# Editing a minibinder against a focal adhesion targeting domain

The target is a focal adhesion kinase targeting (FAT) domain-containing protein from Bilateria.

Target sequence: MEPIPTARLDRTHDKVCDVTTSVVAVMLLFQGVQQAKIENYVDLVKKVGLELRTLLTSVDQLVPHFPPSTHREVEMADKVLSKDMAELVSALKLAERYSNTTLDNEYRKGMLSAAHILAMNAKNLLDVLDHVRIQHPHVKVYFSSSNRS

Starting binder: SIEELLEILTGMSPSAKERVLKHLIKDPELSDIFLSLFKLFLQSKNPDPEVYRLFRSALFEAVENL

Here is the predicted structure of the unmutated complex.
Amino acid sequence: MEPIPTARLDRTHDKVCDVTTSVVAVMLLFQGVQQAKIENYVDLVKKVGLELRTLLTSVDQLVPHFPPSTHREVEMADKVLSKDMAELVSALKLAERYSNTTLDNEYRKGMLSAAHILAMNAKNLLDVLDHVRIQHPHVKVYFSSSNRS
Amino acid sequence: SIEELLEILTGMSPSAKERVLKHLIKDPELSDIFLSLFKLFLQSKNPDPEVYRLFRSALFEAVENL
């Protein structure tokens, strides 16, 4: 069994799960509702973005406590998610602009594609964090006594 | 070109960078330029952490204003 993660690493892991769940909600809204109002997508994308901001802030605070050999992989996974979020925001804005046109469904599919990529890369970050936890059990010591945010 | 725009952006003061990036992401016609700049920046060998923070700040301000 893997080493026990610190409370901060566990909370960051939970934040990745929260982002993933919210992105899945976007994808399910598309599949399950013919007339879903664009406002419902805006609400969900905003929730994804606010959760992602919290997640990336948490990762930024954790990385200095990780062994230096892991920093590149974690930081790249972090930055890819930022880029994916920017793509999702842009896709949402296009879907809003064309929502009352014959292109409505096409731009909603663009949002779905962007959301799918973000979900895949959130899963990758989760795998990266699990890899750090497995290969570096002493990371728990860095977080348990002095860091509370 | 996107490369020329990134060079211009990186030469600006931090406050000017932030204002430009926030404008680009907010405007639907310019948001693809924001994305292209961000992608190119992330492909650089040693991306400046301060510039990355400005891209991310602009992104999440746009998220808050959705």

All structures and binding outcomes here are computed predictions, not measurements.

## Along the binder's third and fourth helices

Once Y52W/E64W is adopted, the binder is predicted to hold the target more loosely. Both edits lie in helix 4. Y52 hydrogen-bonds to the target's D78 and S82, whereas tryptophan, lacking the hydroxyl, only rests against target K79 and S82. W64 keeps a backbone hydrogen bond to target K46 but trades the salt bridge with target R53 for contact with L50. Either loss of polar pairing could be responsible. The starting design remains the parent sequence, the one on which the next mutant is built.

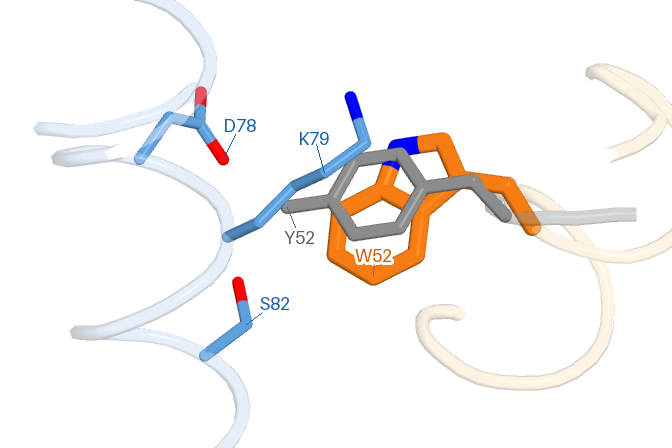
Y52W beside target D78, K79 and S82, with the old side chain in gray, the new one in orange and the target's residues in blue. Dashes in these pictures mark polar contacts in a single prediction; a bond that most other predictions lack is treated as absent in the text.

Mutant L59N, modelled against the target, shows a loss in affinity. In helix 4, L59 lies against the target's S82, M85 and A86, which the shorter, polar asparagine only grazes. Farther along, the binder's E64 loses its backbone hydrogen bond to target K46. This largely nonpolar patch probably offers an amide little in return for the water it sheds, and leucine stays.

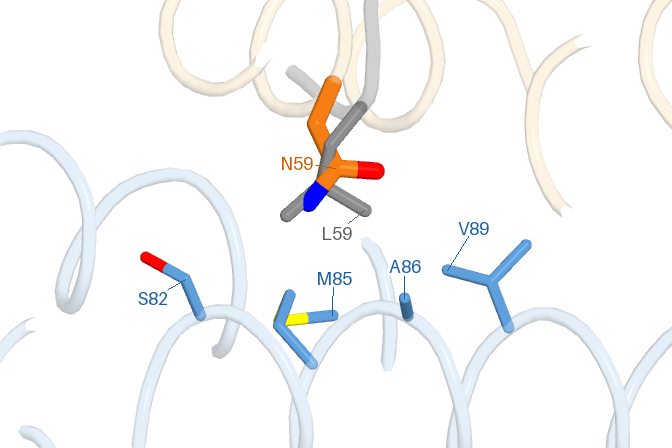
L59N with target S82, M85, A86 and V89.

The predicted effect of S31E/L35H is to weaken binding. In helix 3, position 31 exchanges a hydrogen bond to target S90 for a salt bridge with K93. Position 35 keeps touching target A86 but shifts from E87 to S90. Nearby, the binder's K39 loses its salt bridge with target E87, and both F38 and K39 lose contact with target K83. The new charge pair may not make up for these disturbances, and neither edit is kept.

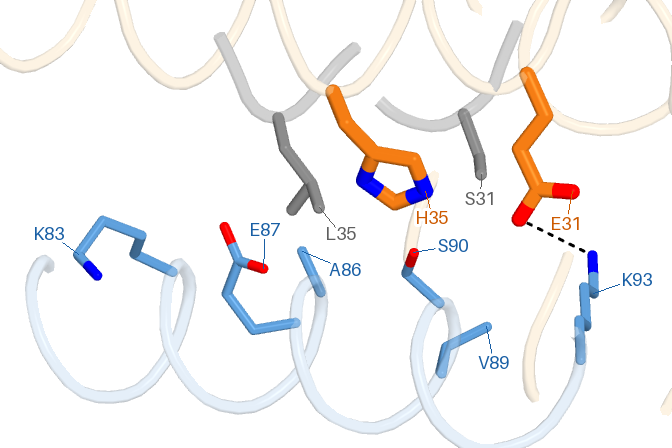
S31E/L35H with target K83, A86, E87, S90 and K93.

## Around the target's D60, D78 and S82

If you make Y52W/R56I, predicted binding drops sharply. The binder's R56, in helix 4, lies against target L56 and forms salt bridges with D60 and D78. Isoleucine can supply neither the charge nor the reach, and the Y52 hydroxyl disappears as well. The mutant has no reliable bound arrangement, so its contacts cannot be read, and it is discarded.

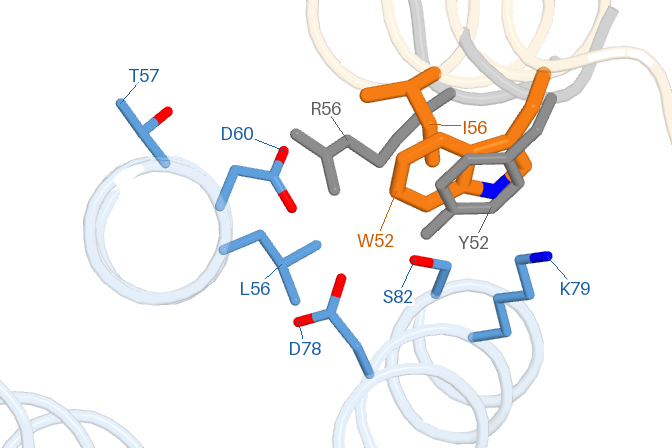
Y52W/R56I with target L56, D60, D78, K79 and S82.

My read on L35R/F38K is a large predicted loss in affinity. In the parent sequence, these helix 3 residues cover the target's S82, K83, A86 and E87. The edits replace hydrophobic side chains with positive ones near a target lysine, so repulsion and the cost of burying charge are plausible causes. The binder's placement becomes too uncertain to check either idea, and the parent sequence stands.

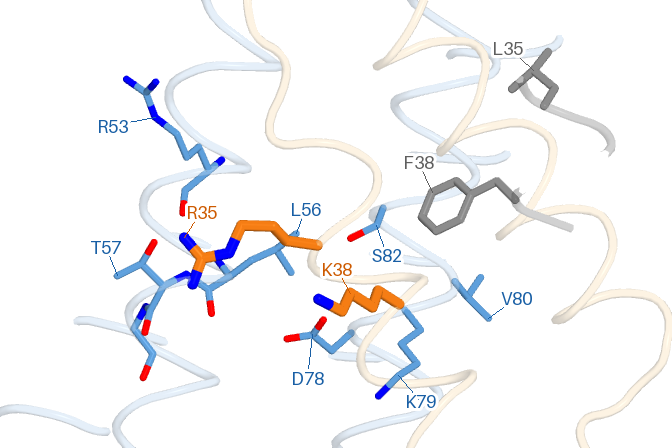
L35R/F38K laid onto the earlier design's pose, with target residues including D78, K79, V80 and S82.

With L42T/R56A adopted, the binder is expected to bind far more loosely, and no trustworthy pose emerges. Threonine shortens the helix 3 side chain that leans on target K79, while alanine removes the charge that pairs with target D60 and D78. Suspicion again falls on losing the binder's R56, although L42T may contribute. Both edits are dropped.

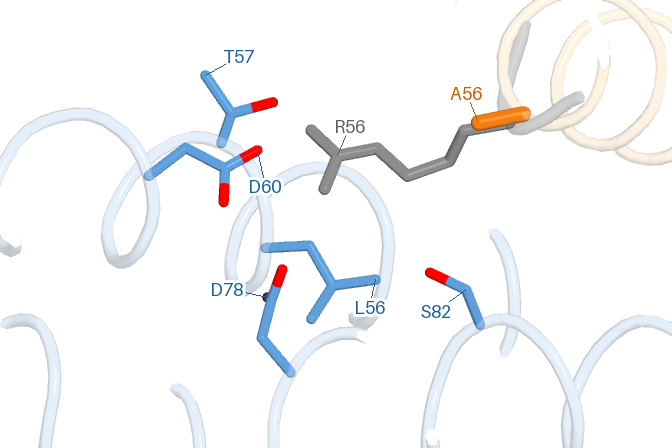
R56A with target L56, D60, D78 and S82.

Mutant R53F brings a computed gain in affinity. The binder's R53, in helix 4, has no lasting contact with the target, and the phenylalanine only brushes target D60. Elsewhere, the binder's I25 gains a backbone hydrogen bond to target K93, while Y52 loses its bond to target D78. These small shifts do not clearly explain the gain. R53F joins the parent sequence.

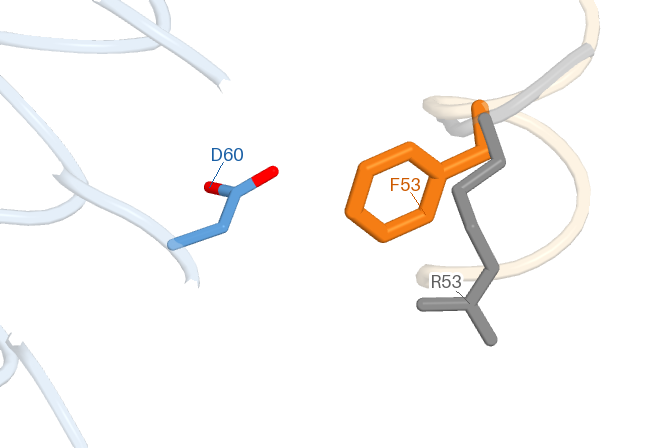
R53F beside target D60.

What L42W/R56Y does to predicted binding is weaken it greatly. In the current parent sequence, L42 touches target K79 and K83, and R56 pairs with target D60. Tryptophan may be too bulky for the first site, and tyrosine cannot form a salt bridge at the second. With no dependable pose, these remain inferences, and the mutant is set aside.

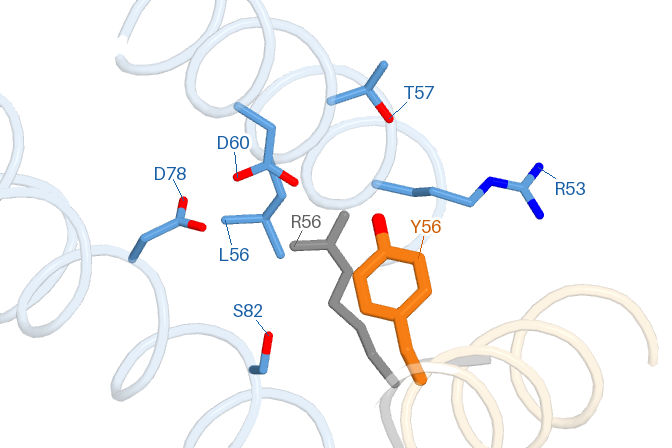
R56Y with target L56, D60, D78 and S82.

## The end of helix 4 and its neighbours

Make R56S/L66Y, and modelled binding falls steeply, again without a credible pose. The binder's terminal L66 nestles against target K46 and L92, with a backbone hydrogen bond to K46, and tyrosine may fit there less well. Serine, meanwhile, is small and uncharged where R56 meets target D60. Branched, small, aromatic and polar replacements for R56 have now all accompanied large predicted losses. That points to the arginine, though it is never changed alone. Neither edit is retained.

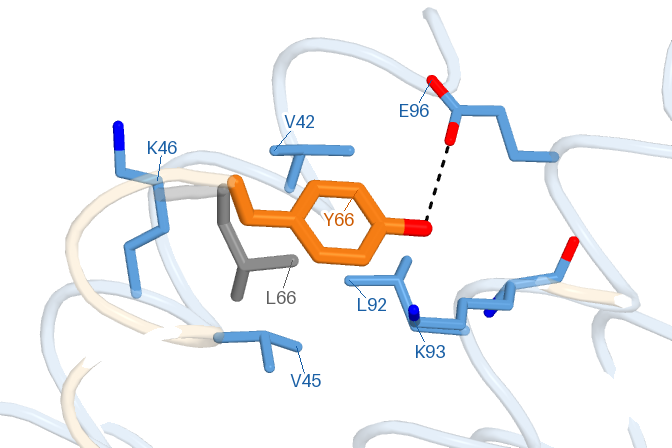
L66Y with target V42, V45, K46 and L92.

For F38L/V63A, my read of the prediction is a loss in affinity. Both side chains shrink. L38 only skims target S82, K83 and A86, which the phenylalanine ring covers. In helix 4, V63 sits against target G49 and L50, whereas alanine makes only faint contact with K46, G49, M85 and V89. The binder's E64 also loses its backbone bond to target K46. Poorer filling at either site could explain the result, and the parent sequence is unchanged.

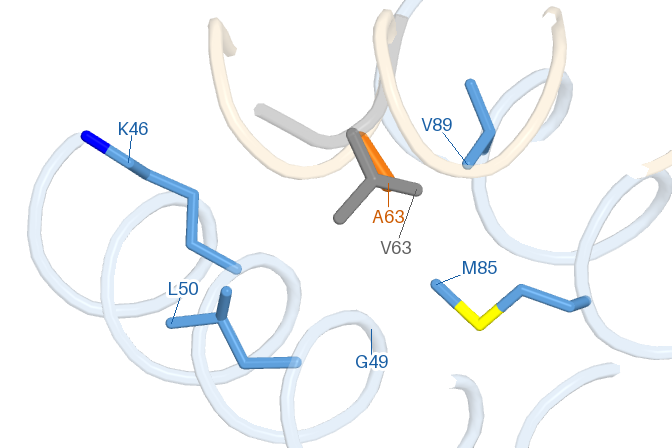
V63A with target K46, G49, L50, M85 and V89.

Once E64Y is in place, the binder is predicted to bind about as before. Tyrosine gives up the contact and salt bridge with the target's R53 but preserves the backbone hydrogen bond to target K46. The salt bridge therefore seems dispensable, perhaps because water competes for it. By extension, Y52W becomes the likelier culprit in Y52W/E64W, although tyrosine and tryptophan need not behave alike at position 64. With no clear gain, E64 stays.

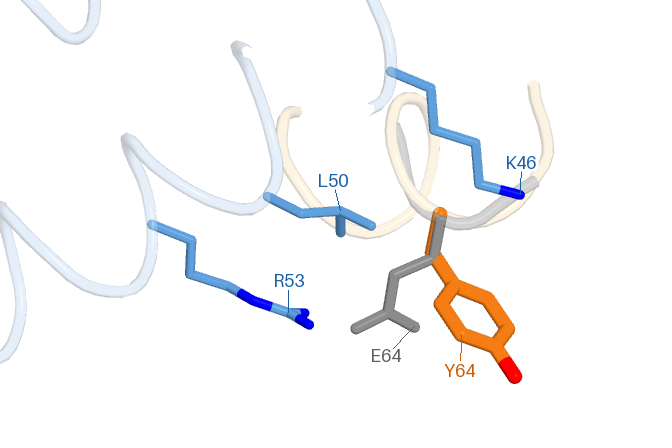
E64Y with target K46, L50 and R53.

Mutant F60L comes out with lower computed affinity. The F60 ring in helix 4 spans the target's G49, L52, R53 and L56, and leucine retains only R53. The binder's E64 also loses its backbone bond to target K46, and L66 leaves target L92. Since glycine has no side chain, target G49 probably leaves room that a broad ring fills better than leucine does. Phenylalanine is retained.

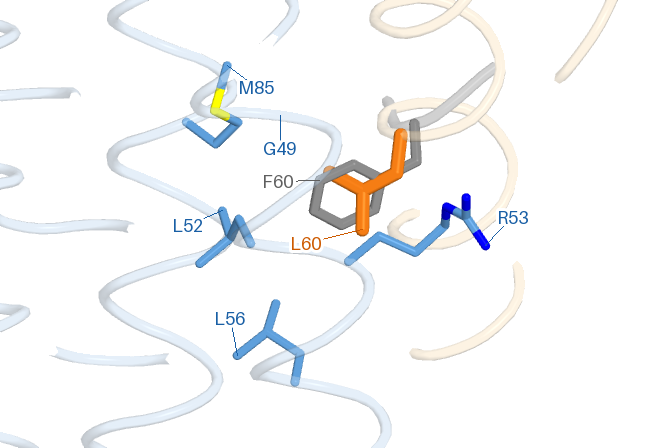
F60L with target G49, L52, R53 and L56.

## Helix 3 and the target's S82 to R97

F38Y is predicted to weaken binding. The ring still covers target S82, K83 and A86, and its added hydroxyl hydrogen-bonds to S82. However, the binder's Y52 loses its own bond to that serine. The tyrosines appear to compete for the same partner, so the new bond replaces an existing one while bringing another polar group into the interface. F38 stays.

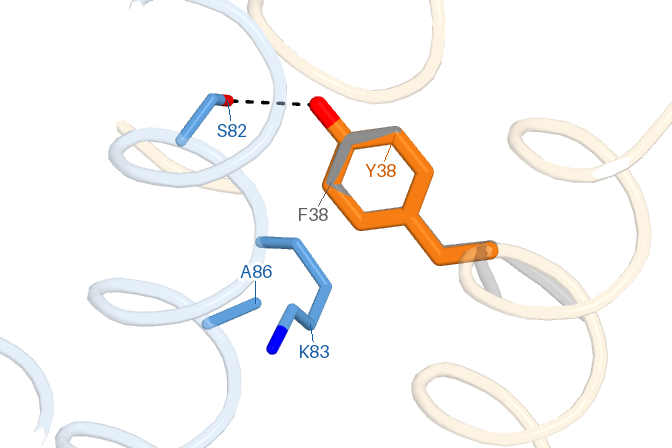
F38Y with target S82, K83 and A86.

If you make E29R, predicted binding stays roughly where it is. Near the start of helix 3, E29 forms a salt bridge with target R97, whereas arginine finds no stable partner. The binder's I25 also loses its backbone bond to target K93. A flexible arginine can probably turn toward water, and these contacts seem to contribute little. The edit is not carried forward.

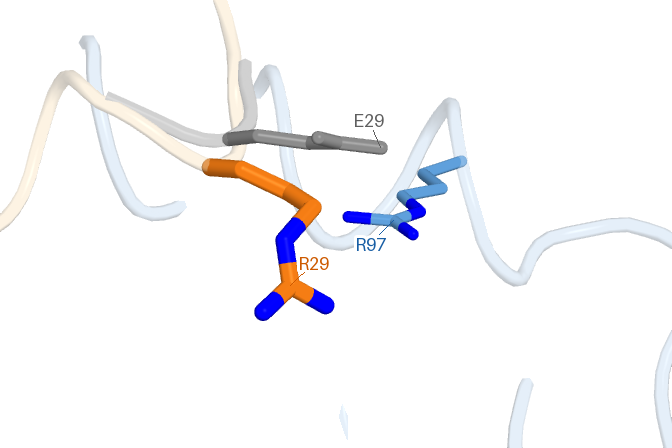
E29R beside target R97.

My read on L30G/S31Q is a predicted gain in affinity. Position 30 has no persistent target contact before or after, while position 31 exchanges serine's hydrogen bond to target S90 for glutamine's to K93. The binder's D32 now forms salt bridges with target K93 and R97, and P28 takes over from I25 in making a backbone bond to K93. Some packing is lost, between L35 and target E87 and between F38 and target A86. Glycine's flexibility and glutamine's reach may together reseat the start of helix 3, but their contributions cannot be separated. Both enter the parent sequence.

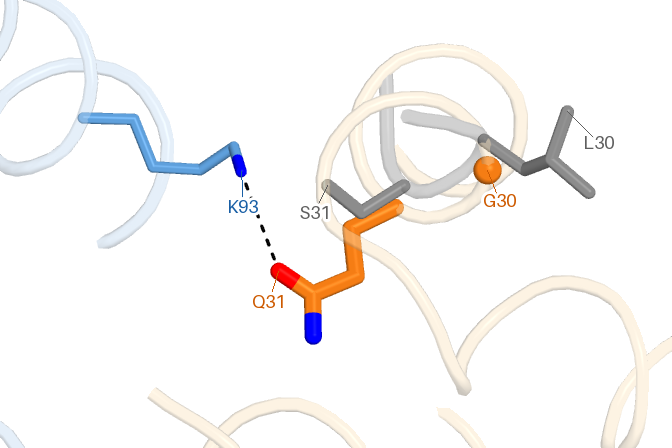
L30G/S31Q beside target K93, with the old binder laid onto the new pose.

## Both ends of helix 4

Once P49N/V63I is adopted, the binder is predicted to hold the target more tightly. P49 makes no lasting target contact, whereas asparagine hydrogen-bonds to target K79. In this parent sequence, V63 touches target K46 and M85, and the slightly larger isoleucine also reaches G49 and V89. Better filling would agree with the loss predicted for F38L/V63A, but the new hydrogen bond could equally account for the gain. Both edits are kept.

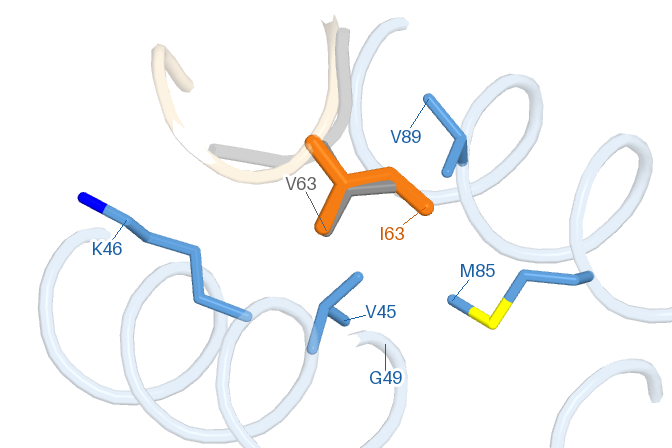
V63I with target V45, K46, G49, M85 and V89.

## What the target wants from a binder

The best design carries L30G/S31Q/P49N/R53F/V63I. It is predicted to bind far better than the starting design, with a confidently modelled interface.

Final binder: SIEELLEILTGMSPSAKERVLKHLIKDPEGQDIFLSLFKLFLQSKNPDNEVYFLFRSALFEAIENL

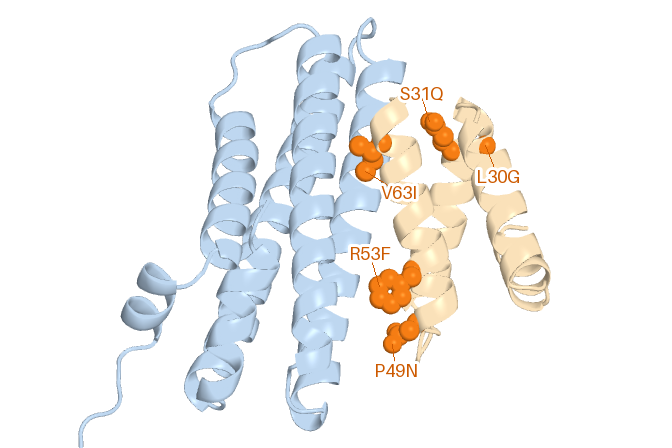
The whole final complex, with the target in pale blue, the binder in pale orange and side chains that differ from the start as orange spheres.

The predictions favor a hydrophobic strip on helix 4: leucine at 59 against target M85 and A86, phenylalanine at 60 across target G49, L52, R53 and L56, and probably isoleucine at 63, reaching target V89. On helix 3, they favor phenylalanine over tyrosine at 38 and, on evidence from paired edits, leucine at 35.

Among polar contacts, they favor arginine at 56 facing target D60 and D78, and tyrosine at 52 bonding to target S82. They also favor the G30/Q31 pair, with which the binder's D32 engages target K93 and R97, and N49 beside target K79 when combined with I63. Phenylalanine at 53 helps for reasons that remain unclear, while the salt bridges from positions 29 and 64 appear optional.

The changes to avoid, by these predictions, are replacing the binder's R56, shrinking the hydrophobic strip or making it polar, placing positive charges at 35 and 38 together, and adding a hydroxyl that competes with the binder's Y52 for target S82.